Target, a bacterial UPF0033 domain-containing protein: MVEVDVRGLSCPIPVVKTKKAMEQNPGQTLAVLTDNETSRENVSRLAENWGYQVQVEKVAGGYRLLLTPNKS

Starting nanobody (VHH): QVQLVESGGGLVQAGGSLRLSCTASGRPISDFNVAWFRQAPGKERDRVSAISDSGRLTWYHDSVKGRFTISRDNAKNTVYLQMNSLKPEDTAVYYCAATDDDILIYESEMKYWGQGTQVTVSS

Predicted starting complex, target first:
Amino acid sequence: MVEVDVRGLSCPIPVVKTKKAMEQNPGQTLAVLTDNETSRENVSRLAENWGYQVQVEKVAGGYRLLLTPNKS
Amino acid sequence: QVQLVESGGGLVQAGGSLRLSCTASGRPISDFNVAWFRQAPGKERDRVSAISDSGRLTWYHDSVKGRFTISRDNAKNTVYLQMNSLKPEDTAVYYCAATDDDILIYESEMKYWGQGTQVTVSS
């Protein structure tokens, strides 16, 4: 599982890093660590736009997002 | 200043194939995420497929997966939609659209639109 840590980063960097990780790891589930609502929302929207399923876990200090590519 | 021009539409029998082209001018197509949309009469315009600016991410609507393939050729400044195993339900005007926003490829986020090309699939 590929981990992407975007805590402490400002818009648009969390989305830019997540998109790059998606591009570099095709077909793999990503775990994205966020520390604010804006990053959680924007990373979720990016992932959904490209067909990933998003599971959000509330964790200490923020959110852990599981981005699962949609197989077909 | 940026213009997109679609081509390759036409009339084809069910089961047939067409390749649509979307050619950019004004700016290189490599600057953009590109999506194909289609609109049948009396229906809302739906996103069919998309390709990221790097070409490494692609997306397909479930109704076209396995039949349509999106690709880009930056040297020709063109994005293609290869449409195989066409069905009458694929009949629509097809639009290419582009955005340089890294986040969203929804219809409301597209900055540039082509004029559309008609695809008609007969039974």
């Amino acid at each position: 599982m590929v981990e992407v840590d975007v805590r402490g980063l400002s818009c648009p960097i969390p989305v830019v890093k997540t998109k790059k990780a998606m591009e570099q790891n095709p077909g793999q589930t990503l775990a994205v660590l966020t520390d604010n609502e804006t990053s959680r929302e924007n990373v979720s929207r990016l992932a959904e736009n490209w067909g990933y399923q998003v599971q959000v876990e509330k964790v200490a200090g923020g959110y852990r997002l599981l981005l699962t590519p949609n197989k077909s | 200043q940026v213009q997109l021009v679609e081509s390759g539409g036409g009339l084809v029998q069910a089961g047939g194939s067409l390749r649509l082209s979307c050619t950019a001018s004004g700016r290189p197509i490599s600057d953009f995420n590109v999506a194909w949309f289609r609109q049948a009469p009396g229906k809302e315009r739906d996103r069919v497929s998309a390709i990221s600016d790097s070409g490494r991410l692609t997306w397909y609507h479930d109704s076209v997966k396995g039949r349509f393939t999106i690709s880009r050729d930056n040297a020709k400044n063109t994005v293609y939609l290869q449409m195989n195993s066409l069905k009458p339900e694929d009949t629509a005007v097809y639009y290419c659209a582009a955005t340089d926003d890294d986040i969203l490829i929804y219809e409301s986020e597209m900055k540039y639109w082509g004029q559309g090309t008609q695809v008609t699939v007969s039974s």

The site was largely helical, with target K19, M22 and E23 on one stretch and R45, N49 and W50 on another. The binder surrounded target W50 with N33, A50, S52, L57, W59 and I105, while its D53 and D102 formed salt bridges with target K19. Numbering is sequential along each chain, without an antibody scheme.

All structures and effects described here were predicted by computation, not measured. Each round mutated the parent, meaning the best design so far.

## Round 1: R56L, L104G

Scoring R56L with L104G suggested unchanged predicted binding, and the parent stayed. In CDR2, leucine rested against target E23 as arginine had. In CDR3, G104 gave up the contact with target R45, but binder I103 picked it up, perhaps compensating.

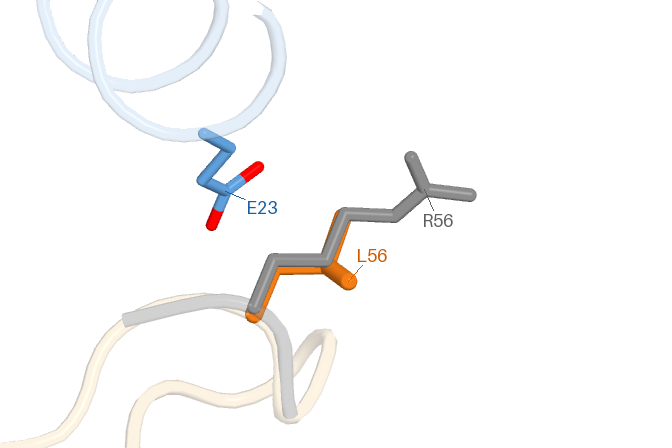
R56L beside target E23, with the old side chain gray, the new one orange and target residues blue. Only one of the repeated predictions is pictured each time, with dashes for its possible hydrogen bonds; the text goes by what most predictions agree on, which may be fewer bonds.

## Round 2: S52E, L57I

S52E with L57I appeared to compromise predicted binding severely. In the parent's CDR2, S52 hydrogen-bonded to target E23, and L57 lay against target M22, E23 and W50. The variant could not be placed reliably. Glutamate may have repelled E23, or isoleucine's branching may have fitted poorly.

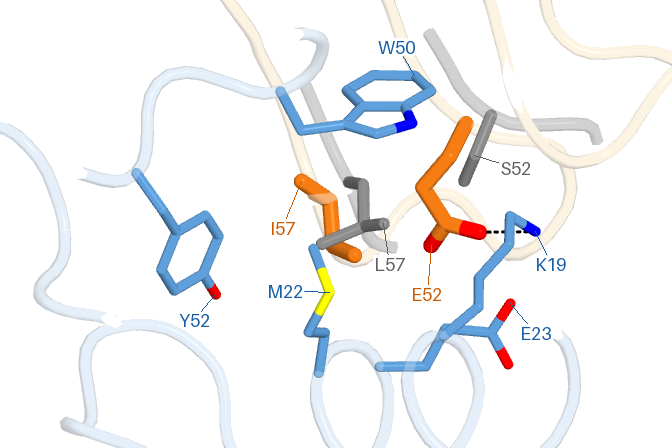
S52E and L57I near target M22, E23 and W50.

## Round 3: L57Y, I105S

Given L57Y and I105S, the binder was expected to bind far worse. Both original side chains touched target W50, one from CDR2 and one from CDR3. No dependable binding arrangement emerged, so neither mutation could be singled out.

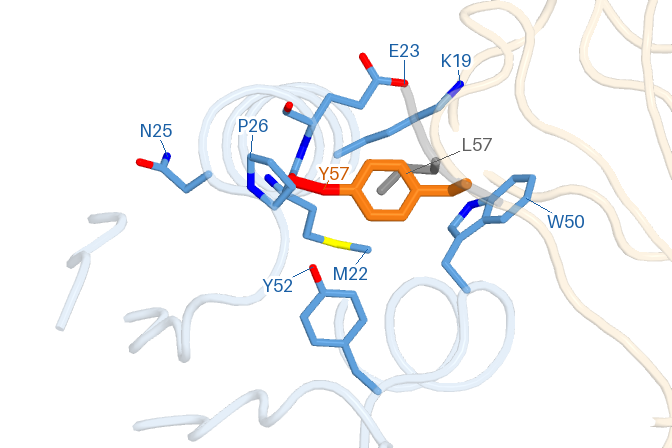
L57Y among target residues including M22, E23 and W50.

## Round 4: L57Q, D102P

Scoring L57Q with D102P suggested much poorer predicted binding. The binder's placement was uncertain. Glutamine made a hydrophobic contact residue polar, while proline removed the CDR3 charge that had paired with target K19 and may have constrained the loop.

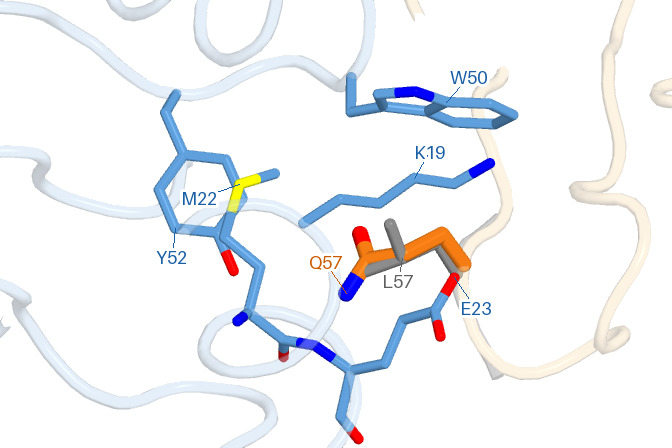
L57Q near target K19, M22, E23 and W50.

## Round 5: I105S, Y106R

I105S with Y106R appeared to boost predicted binding, and both CDR3 mutations were carried forward. S105 replaced packing against target N49 and W50 with a hydrogen bond to N49. R106 lost tyrosine's contact with N49 and sat near the like charge of target R45, but binder E109 gained a salt bridge to R45. The new polar pairings plausibly outweighed that repulsion.

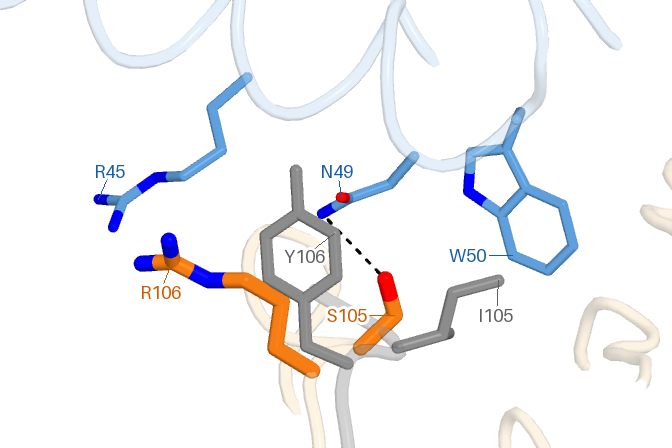
I105S and Y106R with target R45, N49 and W50.

## Round 6: W59D

With W59D, the binder was expected to bind worse than its new parent. This CDR2 position still touched target W50, but a small, charged aspartate was probably a poorer partner for that aromatic ring than tryptophan's broad surface.

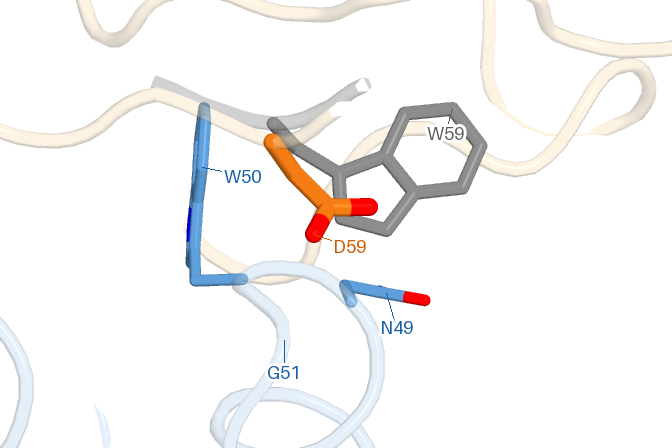
W59D beside target N49, W50 and G51.

## Round 7: S54K, D102E

Scoring S54K with D102E pointed to similar predicted binding, and neither was kept. Glutamate preserved the packing and salt bridge with target K19. In CDR2, K54 lost serine's hydrogen bond to target E23 and only grazed it, despite their opposite charges.

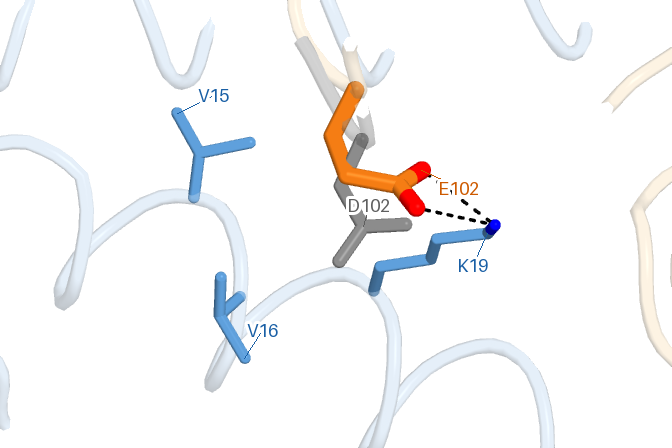
D102E near target V15, V16 and K19.

## Round 8: T58V, D102V

T58V with D102V appeared neutral in the predictions, leaving the parent in place. CDR2 position 58 hardly reached target W50 either way. V102 exchanged the salt bridge to target K19 for nonpolar contact with target V15 and V16, possibly an even trade.

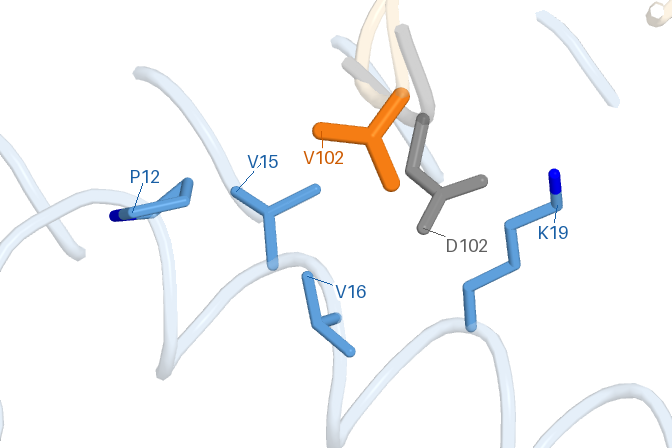
D102V with target P12, V15, V16 and K19.

## Round 9: R56G, L104G

Given R56G and L104G, the binder was predicted to bind far better, and this became the parent. G56 largely withdrew from target E23, while G104 brushed target N49 and W50 where leucine had held no consistent contact.

Elsewhere, binder I103 gained packing against target L46 and a backbone hydrogen bond to target W50, and binder D102 swapped packing for a backbone hydrogen bond to target K19. Binder S105 lost its hydrogen bond to target N49, and binder R106 no longer sat near target R45. Glycine's flexibility may have let CDR3 settle differently, though L104G had brought no gain alongside R56L on the earlier parent.

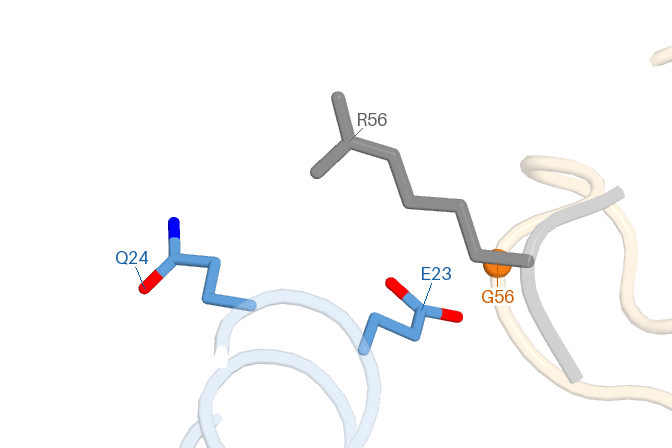
R56G beside target E23 and Q24.

## Round 10: L57F, I103V

Scoring L57F with I103V suggested far weaker predicted binding. F57 kept leucine's partners and also reached target K19, which lost its hydrogen bond from binder N33 and its salt bridge from binder D102. V103 kept its backbone bonds but left target N42, and binder D101 gained a salt bridge to target R45. The bulkier ring may have disturbed the arrangement around K19.

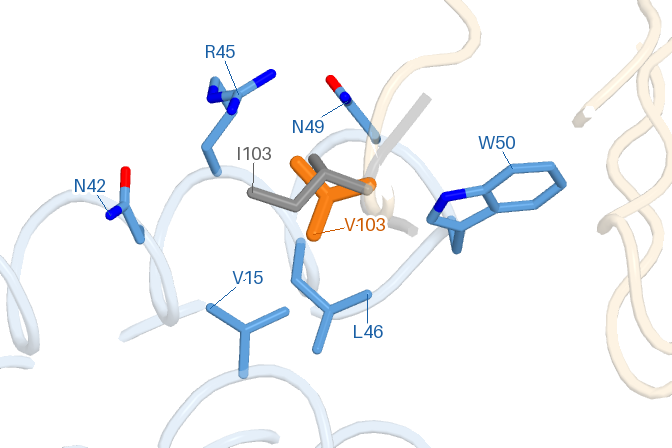
I103V among target V15, N42, R45 and L46.

## Round 11: D53Q, R106E

D53Q with R106E appeared to weaken modelled binding greatly. In CDR2, Q53 offered target K19 only a hydrogen bond, and binder D102 also lost its salt bridge there. E106 still met target N49, now bonding through backbone. That asparagine lost hydrogen bonds from binder I103 and E109 and gained one from S105. Leaving K19 without either charged partner was a plausible cost.

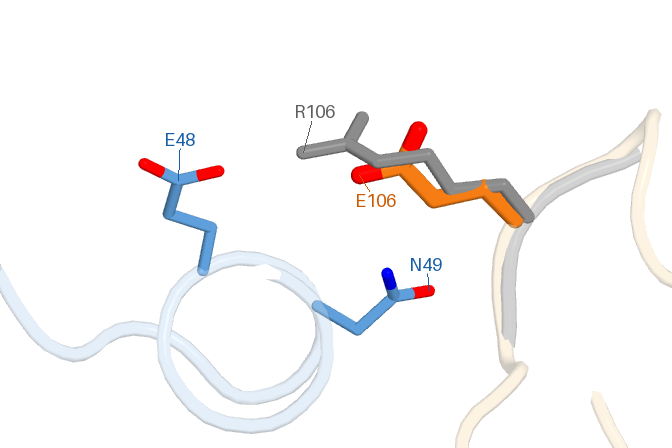
R106E next to target E48 and N49.

## Round 12: I103A

With I103A, the binder was expected to bind better, and the mutation joined the parent. Alanine shed contacts with target V15, N42 and R45 but retained L46 and the backbone hydrogen bonds to N49 and W50. Binder D101 gained a salt bridge to target R45 as binder D102 lost its own to target K19. This CDR3 position seemed to depend more on its backbone than on side-chain bulk.

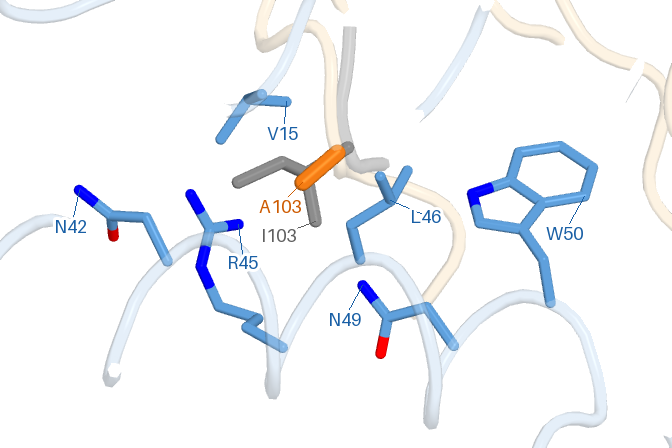
I103A with target V15, N42, R45, L46, N49 and W50.

## Round 13: L57D

Scoring L57D suggested much poorer predicted binding. The variant had no trustworthy bound position. Aspartate would put a negative charge beside target E23 and remove nonpolar cover from target M22 and W50, both likely penalties.

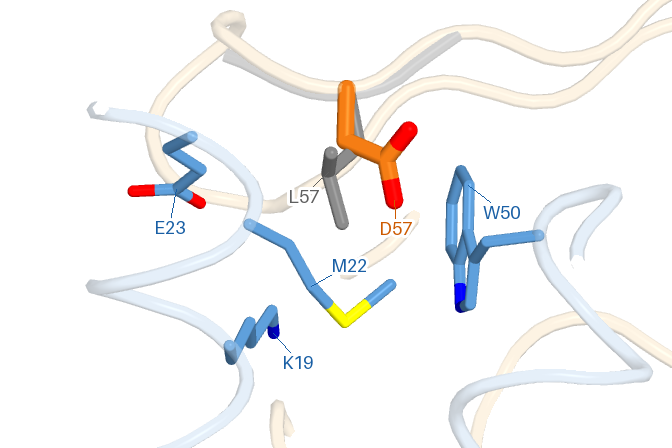
L57D laid onto the parent's pose, with target K19, M22, E23 and W50.

## Round 14: D53E, L57W

D53E with L57W appeared to reduce computed binding sharply. E53 kept the salt bridge to target K19 and no longer lay close to target E23. W57 added contacts with target K19 and Y52, and binder A103 reached target R45, while binder S52 came away from target W50. These mostly added contacts did not explain the large drop.

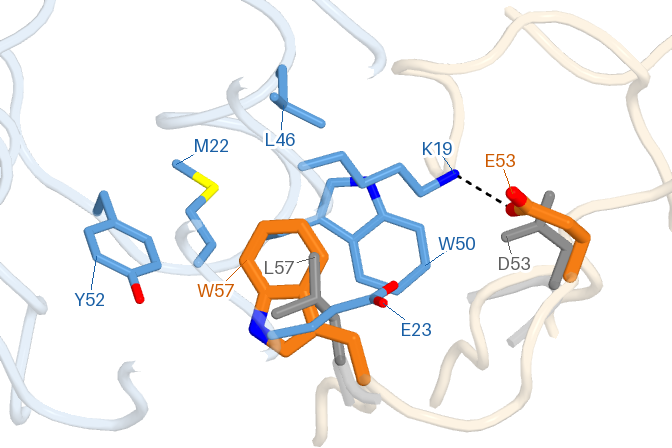
D53E and L57W near target K19, M22, E23, W50 and Y52.

## Round 15: G56R, D102E

Given G56R and D102E, the binder was predicted to bind about the same, so neither was adopted. R56 again leaned on target E23, while E102 touched target V16 and restored a salt bridge to target K19. The extra contacts brought no evident benefit, and glycine did not seem essential at position 56.

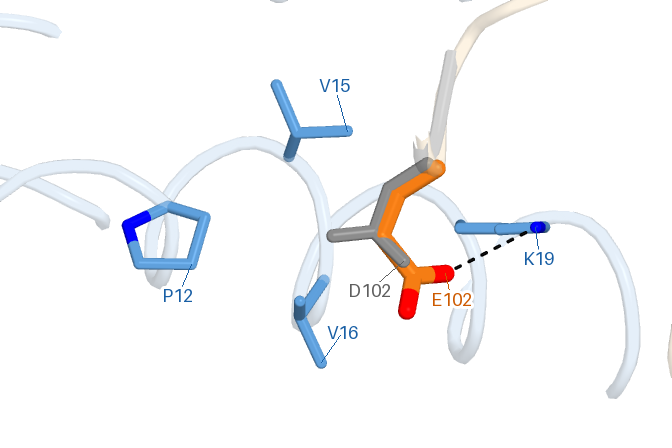
D102E beside target P12, V15, V16 and K19.

## Round 16: D53Y, R106Q

Scoring D53Y with R106Q suggested poorer predicted binding. Y53 lost the salt bridge and only skimmed target V16 and K19, while Q106 lost the hydrogen bond and packing with target N49. Either loss could have mattered, and a new contact between binder L57 and target K19 apparently did not compensate.

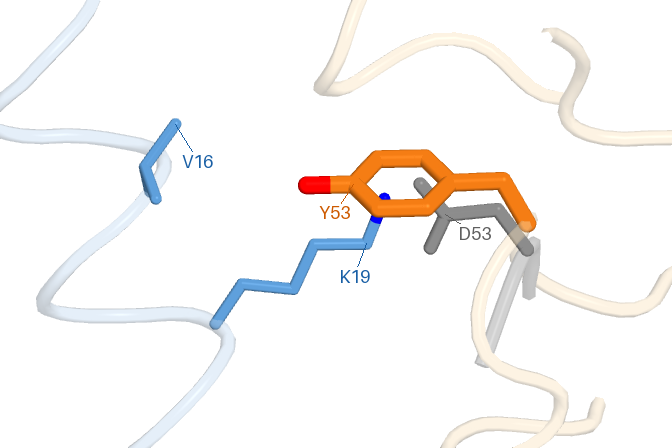
D53Y near target V16 and K19.

## The final design

The best design came from round 12 and carried R56G, I103A, L104G, I105S and Y106R. It was predicted to bind far better than the start, with a confidently modelled interface.

Final sequence: QVQLVESGGGLVQAGGSLRLSCTASGRPISDFNVAWFRQAPGKERDRVSAISDSGGLTWYHDSVKGRFTISRDNAKNTVYLQMNSLKPEDTAVYYCAATDDDAGSRESEMKYWGQGTQVTVSS

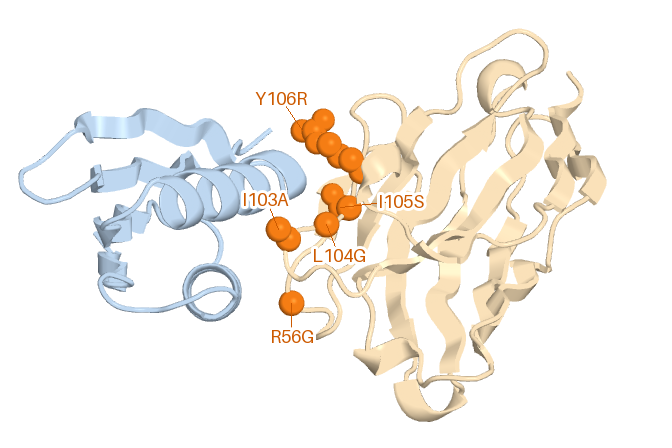
The final complex, with the target pale blue, the binder pale orange and side chains that differ from the start as orange spheres.

## What this target wants

The predictions favored hydrophobic cover around target W50, particularly from binder L57 and W59. Every variant that replaced L57 fared far worse, although only aspartate was tested alone. They also favored an acidic residue at binder position 53 facing target K19, with the caveat that D53 was only changed in pairs.

In CDR3, the preferred combination was small residues at 103 to 105, with the A103 backbone hydrogen-bonding to target N49 and W50. Binder R106 and E109 engaged N49, while D101 and E109 paired with target R45. Binder positions 54, 56, 58 and 102 accepted some substitutions with little predicted change.

The changes to avoid, by these predictions, were aspartate at binder 57 or 59 and, less certainly, any other replacement for L57 or removal of the charge at 53.